# Shaping a nanobody against a Flavobacteriales toxin

The target is a toxin from a Flavobacteriales bacterium, or possibly one domain of it: MRLIVSRAAADDLEGIWLYTVEHWSVEQADRYVRLILDAFDRIKRDPGAGKTFGHVRLGYLGLKAGSHVVFYRPDHTDRTIEIIRVLHGRMDPESRLKP

The starting nanobody, numbered sequentially like the target, is: QVQLQESGGGLVQAGGSLRLSCTASGRTFSIKTMGWFRQAPGKEREFVATVAWRIDYKDYADSVKGRFTISRDNAKNTVYLQMNSLKPEDTAVYYCAASNRLFAFNEEWFTYWGQGTQVTVSS

This is the structural model for those sequences.
């Protein structure tokens, strides 16, 4: 299936890189972001890999990647997977996934 | 400004190989992602492959994965597309593209485009 990355998710990923650079190092930021990108690849191969979040939004799945969760929505009609957000696991997904 | 120049296109038999090159010039320090897109006659332009320059993260369209390899030469500001096991379906104009975004996944995030190079794969 084809990945479609939302602007918010791309911004999340760049923000994670910048935050990690500021608090640790460029090298750690590169490695950590690569771990998240590997999760994107996992979702592309296996759209059902994540956990359901039906209590937050119907049709949304989340796959853990390090201290973050990749939130995504498969669309079997279009054969696409939308990467919606990449949020820290201690964040409230309901408030962050709203419009 | 950034200018992109593709080369290496041509006519090849099915099952053959080609190597495309794209050299960036101008204010190249701002480029963070480069990639290849293609457009067949009567079709929408489609994603082929990208590389995020800093972390060497590579992504491929499913239709080319395992057959095409993207690579880069930082000293020459050049990205390559090695195309193996070519099929008639690979016939298209191939465009080099570049982005200032650290992570560019969608076509609309690519700001700089080459003029394209024709690849034709005959049966």
């Amino acid at each position: 299936m084809r990945l479609i990355v939302s602007r918010a998710a791309a911004d999340d990923l760049e923000g994670i890189w910048l935050y990690t650079v500021e608090h640790w190092s460029v090298e750690q930021a590169d490695r950590y972001v690569r771990l998240i990108l590997d999760a994107f690849d996992r979702i592309k191969r296996d759209p059902g890999a994540g956990k359901t979040f039906g209590h937050v939004r119907l049709g949304y799945l989340g796959l853990k990647a390090g201290s973050h969760v990749v939130f995504y929505r498969p669309d079997h009609t279009d054969r696409t997977i939308e990467i919606i957000r990449v949020l820290h696991g201690r964040m409230d997904p309901e408030s962050r996934l709203k419009p | 400004q950034v200018q992109l120049q593709e080369s290496g296109g041509g006519l090849v038999q099915a099952g053959g190989s080609l190597r495309l090159s794209c050299t960036a010039s101008g204010r190249t320090f701002s480029i963070k992602t480069m990639g290849w897109f293609r457009q067949a006659p009567g079709k929408e332009r489609e994603f082929v492959a990208t590389v995020a320059w800093r972390i060497d993260y590579k992504d491929y369209a499913d239709s080319v994965k395992g057959r095409f390899t993207i690579s880069r030469d930082n000293a020459k500001n050049t990205v390559y597309l090695q195309m193996n096991s070519l099929k008639p379906e690979d016939t298209a104009v191939y465009y080099c593209a570049a982005s200032n975004r650290l992570f560019a996944f969608n076509e609309e995030w690519f700001t700089y485009w080459g003029q394209g190079t024709q690849v034709t794969v005959s049966s």

The site is mostly helical. Target Val5, Leu13, Val33, Leu37 and Phe40 form a hydrophobic patch, bordered by Trp17 and charged residues including Glu14, Asp30, Asp41 and Lys44. The nanobody meets it with its CDR2 and CDR3 loops.

All structures and binding effects here are computed, not measured. Each variant mutates the working design, the best nanobody so far, and is compared with it.

## CDR2 and the hydrophobic patch

What happens on mutating isoleucine 55 to valine?

Prediction: The variant ranks about the same and is set aside. The smaller CDR2 side chain still rests against target Asp30, and it adds contact with Val33 and a backbone hydrogen bond to Arg34, without evident benefit.

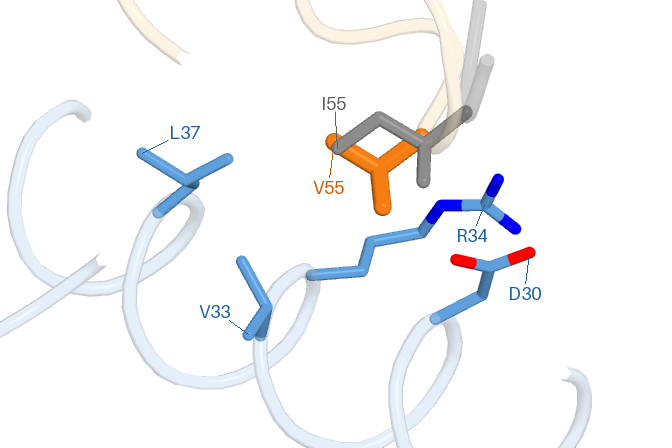
Isoleucine 55 to valine, old side chain gray and new orange, with target Asp30, Val33, Arg34 and Leu37 in blue. Each close-up shows one of several predicted models, with close polar atoms joined by dashes; the text counts only contacts that most of the models share.

How does phenylalanine 103 to glutamate fare in CDR3?

Prediction: The modelled interface deteriorates. The ring lies against target Leu13, Glu14, Val33 and Leu37, whereas glutamate meets Ala10 and brings its negative charge near Glu14. Lost hydrophobic packing and repulsion probably both contribute.

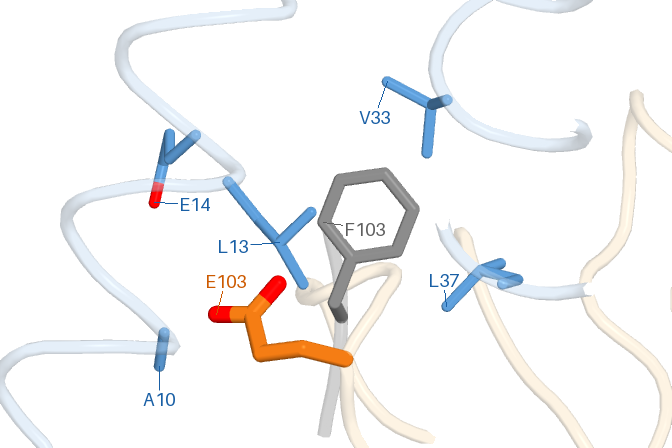
Phenylalanine 103 to glutamate, with target Ala10, Leu13, Glu14, Val33 and Leu37.

What about tyrosine 57 to leucine in CDR2?

Prediction: The mutation is predicted to be harmless, but is not kept. Leucine retains target Leu37 while giving up Arg34 and the hydrogen bond to Asp41. Binder Asp59 loses its salt bridge to target Lys44, though a new one between binder Lys32 and target Glu14 may compensate.

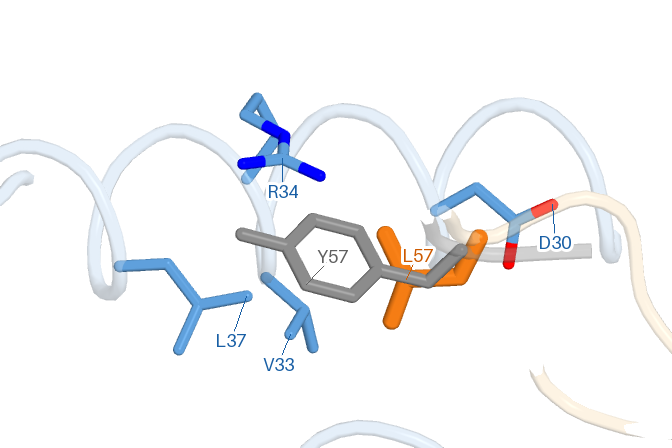
Tyrosine 57 to leucine, the old binder laid onto the new pose, with target Asp30, Val33, Arg34 and Leu37.

What does phenylalanine 103 to asparagine do?

Prediction: It underperforms in silico. Of the ring's target partners only Leu13 remains, and binder Leu102 and Phe105 also lose contacts. Asparagine is uncharged, so repulsion alone seems unlikely to explain this position's sensitivity.

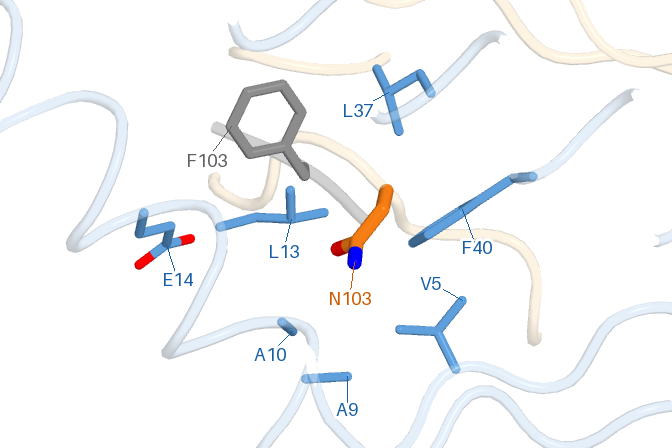
Phenylalanine 103 to asparagine, with target residues including Leu13, Glu14 and Leu37.

## Both loops along the target helices

What comes of combining tyrosine 57 to tryptophan, asparagine 100 to glutamine and leucine 102 to arginine?

Prediction: This is a predicted gain, and the variant becomes the working design. Trp57 keeps tyrosine's contacts and adds a hydrogen bond to the backbone of target Leu37. In CDR3, Arg102 lies against target Trp17 as leucine does, but also forms a salt bridge with Glu14. Position 100 has no stable target contact either way. This variant alone cannot apportion the credit.

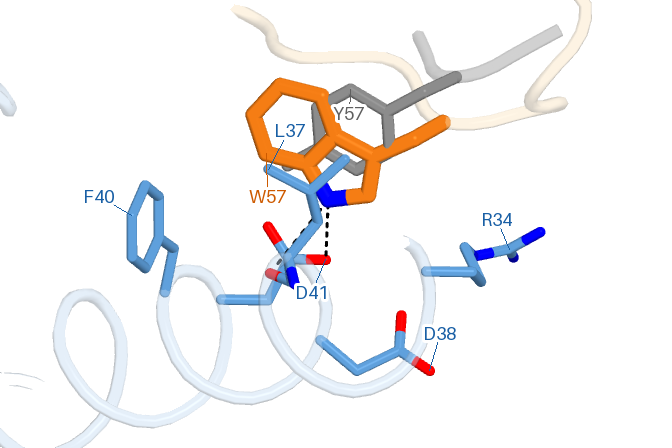
Tyrosine 57 to tryptophan, with target Arg34, Leu37, Asp38, Phe40 and Asp41.

And aspartate 56 to glycine with arginine 102 to aspartate and tryptophan 109 to tyrosine?

Prediction: The combination ranks worse. Position 56 loses its backbone hydrogen bond to target Arg34, and position 102 lets go of target Glu14 and Trp17. Tyr109 trades tryptophan's packing for hydrogen bonds to the target backbone at Val5 and Arg7. An acid near Glu14 is a plausible, though not isolated, cause.

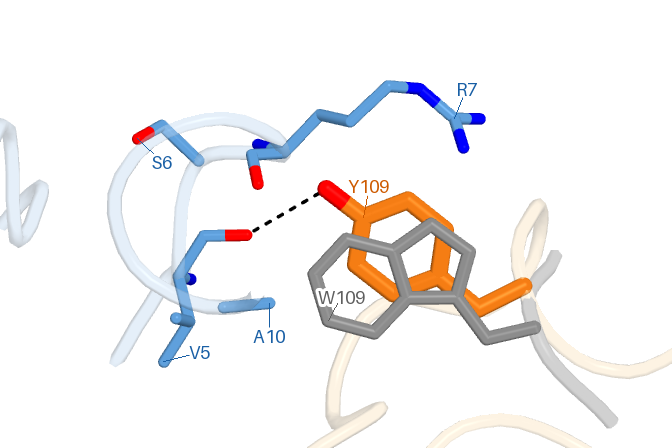
Tryptophan 109 to tyrosine, with target Val5, Ser6, Arg7 and Ala10.

How does isoleucine 55 to valine fare in this working design?

Prediction: The ranking again hardly moves, and isoleucine stays. Valine keeps target Asp30 and Arg34 but no longer reaches Val33, a contact that appears dispensable.

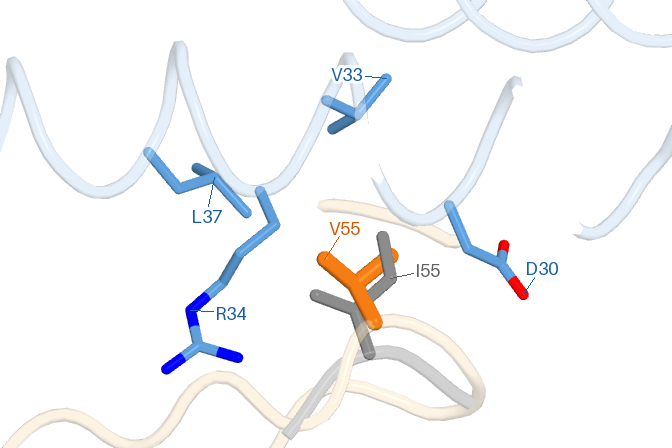
Isoleucine 55 to valine, with target Asp30, Val33, Arg34 and Leu37.

## The CDR3 side chains

What is the effect of phenylalanine 103 to tyrosine?

Prediction: It is predicted to be harmful. The ring still meets target Leu13, Val33 and Leu37 but leaves Glu14 and Trp17. As with glutamate and asparagine here, binder Phe105 loses target Leu13, suggesting that even an added hydroxyl disturbs how the two rings fit.

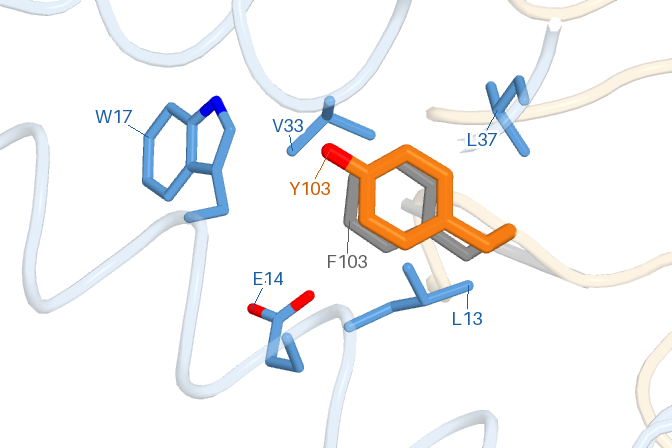
Phenylalanine 103 to tyrosine, with target Leu13, Glu14, Trp17, Val33 and Leu37.

What does tryptophan 109 to glutamate do?

Prediction: The variant outperforms the working design in silico and replaces it. Tryptophan covers target Val5, Ser6, Arg7 and Ala10, while glutamate only grazes the last two. Binder Phe105 gains target Ala10, and a negative charge may suit nearby Arg7, but the contacts do not clearly explain the gain.

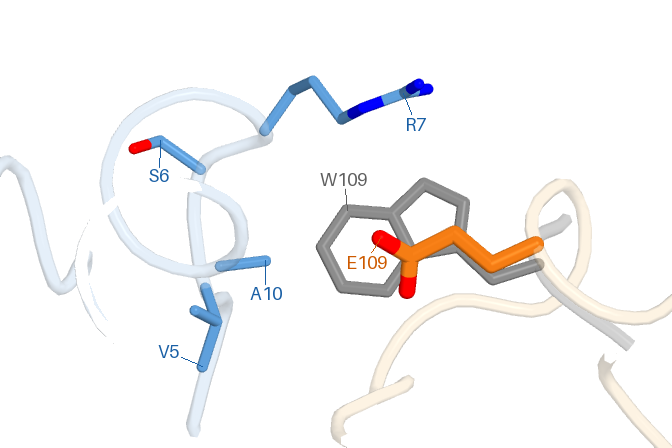
Tryptophan 109 to glutamate, with target Val5, Ser6, Arg7 and Ala10.

What follows from arginine 102 to alanine?

Prediction: A large predicted loss follows. Alanine still touches target Glu14, but forms no salt bridge and misses Trp17, which binder Phe103 also loses. Arginine probably suits this spot by offering both positive charge and length.

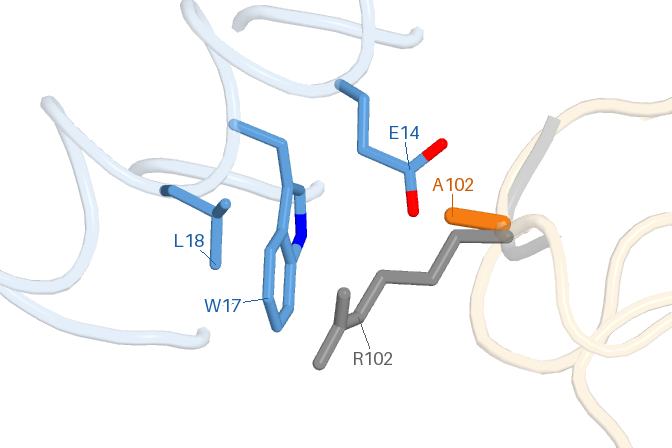
Arginine 102 to alanine, with target Glu14, Trp17 and Leu18.

And next door, arginine 101 to leucine?

Prediction: The variant ranks about level, and arginine stays. Leucine makes no lasting target contact, so the salt bridge to target Asp11 goes, but so does the like-charge encounter with target Arg7. The two effects may cancel.

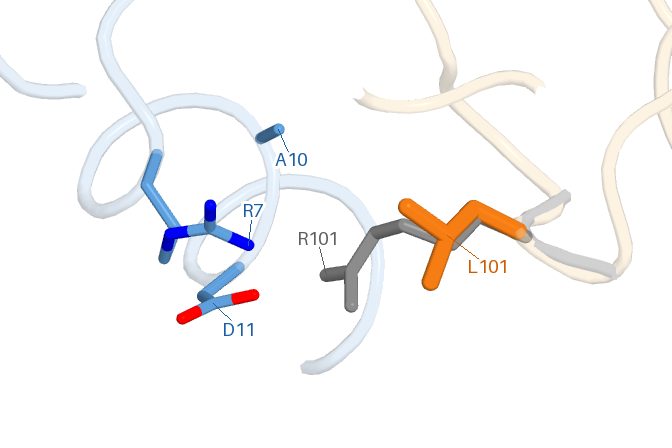
Arginine 101 to leucine, with target Arg7, Ala10 and Asp11.

How does phenylalanine 105 to glutamate fare?

Prediction: It ranks far worse. Phenylalanine nestles among target Val5, Ala10, Leu13, Leu37 and Phe40. The variant cannot be placed reliably on the target, so its contacts are unknown, but burying a charge in this nonpolar patch is probably costly.

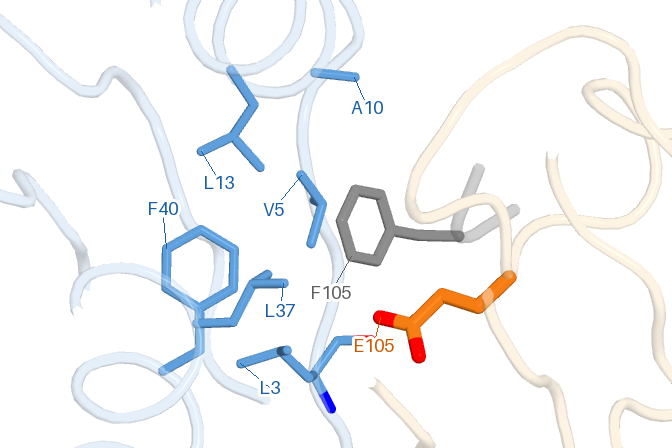
Phenylalanine 105 to glutamate, the variant laid onto the earlier pose, with target Leu3, Val5, Ala10, Leu13, Leu37 and Phe40.

## CDR2 and its CDR3 neighbours

What happens with tryptophan 57 to tyrosine, the starting residue?

Prediction: The modelled interface deteriorates. Tyrosine keeps target Leu37 and the hydrogen bond to Asp41, but loses Arg34 and the bond to the Leu37 backbone. Binder Trp53 and Ile55 also shed contacts. This isolated reversal suggests that tryptophan contributes to the earlier combined gain.

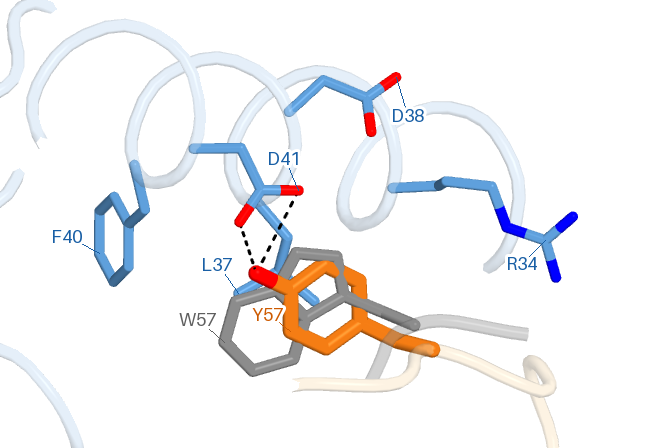
Tryptophan 57 to tyrosine, with target Arg34, Leu37, Asp38, Phe40 and Asp41.

What about aspartate 59 to glutamine, phenylalanine 103 to tyrosine and phenylalanine 105 to serine together?

Prediction: The variant underperforms in silico, and its pose shifts. Gln59 exchanges the salt bridge with target Lys44 for contacts with Leu3. Ser105 leaves the hydrophobic patch and makes a backbone hydrogen bond to target Arg2. Tyr103 takes over much of the vacated surface, which may cushion the loss.

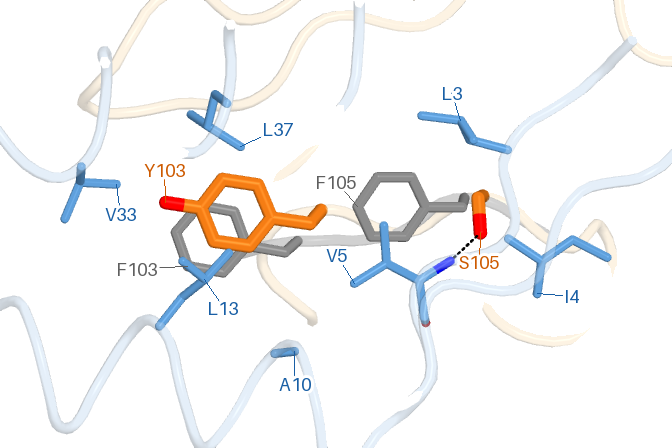
Phenylalanine 103 to tyrosine and phenylalanine 105 to serine, the old binder laid onto the new pose, with target residues including Val5, Ala10, Leu13 and Leu37.

What comes of combining isoleucine 55 to valine, tryptophan 57 to tyrosine and arginine 102 to serine?

Prediction: Together they are predicted to be very harmful. Val55 keeps only target Asp30, and Tyr57 loses the same contacts as before. Ser102 hydrogen-bonds to target Glu14, without the salt bridge or the Trp17 contact. The single mutations point to positions 57 and 102 as the likelier causes.

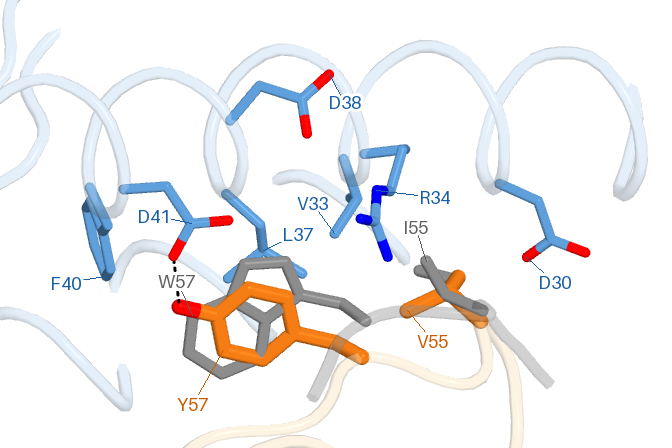
Tryptophan 57 to tyrosine and isoleucine 55 to valine, with target residues including Asp30, Arg34, Leu37 and Asp41.

What does alanine 52 to isoleucine do?

Prediction: The modelled interface improves, and the mutation is kept. Alanine has no stable target contact, and isoleucine only brushes target Leu37. Elsewhere, binder Ile55 and Tyr60 gain backbone hydrogen bonds to target Arg34 and Lys44 respectively, and binder Asp62 reaches target Met1, while some other CDR2 contacts lapse. The benefit may be indirect, through how the loop settles.

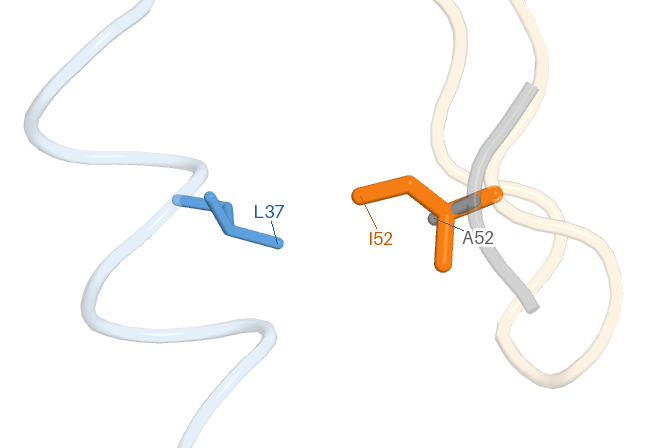
Alanine 52 to isoleucine, with target Leu37.

## The whole interface

The best design overall is: QVQLQESGGGLVQAGGSLRLSCTASGRTFSIKTMGWFRQAPGKEREFVATVIWRIDWKDYADSVKGRFTISRDNAKNTVYLQMNSLKPEDTAVYYCAASQRRFAFNEEEFTYWGQGTQVTVSS

It carries alanine 52 to isoleucine, tyrosine 57 to tryptophan, asparagine 100 to glutamine, leucine 102 to arginine and tryptophan 109 to glutamate. It ranks far better than the start in silico, with moderate confidence in its predicted interface.

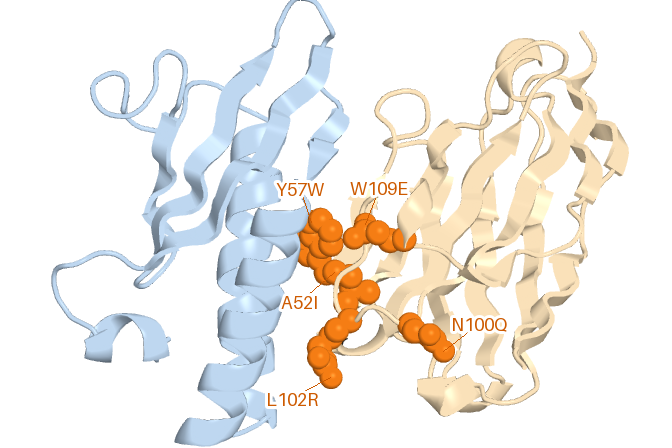
The final complex, target pale blue and binder pale orange, with side chains that differ from the start as orange spheres.

The predictions favor a binder with phenylalanines at 103 and 105 covering the target's hydrophobic patch. Beside them, they favor a long, positive arginine at 102 against target Glu14 and Trp17, and tryptophan at 57 against target Leu37 and Asp41. Isoleucine at 52 and glutamate at 109 are also preferred despite little direct contact, while position 55 tolerates valine and 101 tolerates leucine.

They disfavor acidic or small polar residues in the hydrophobic patch, even tyrosine at 103, and short side chains at 102.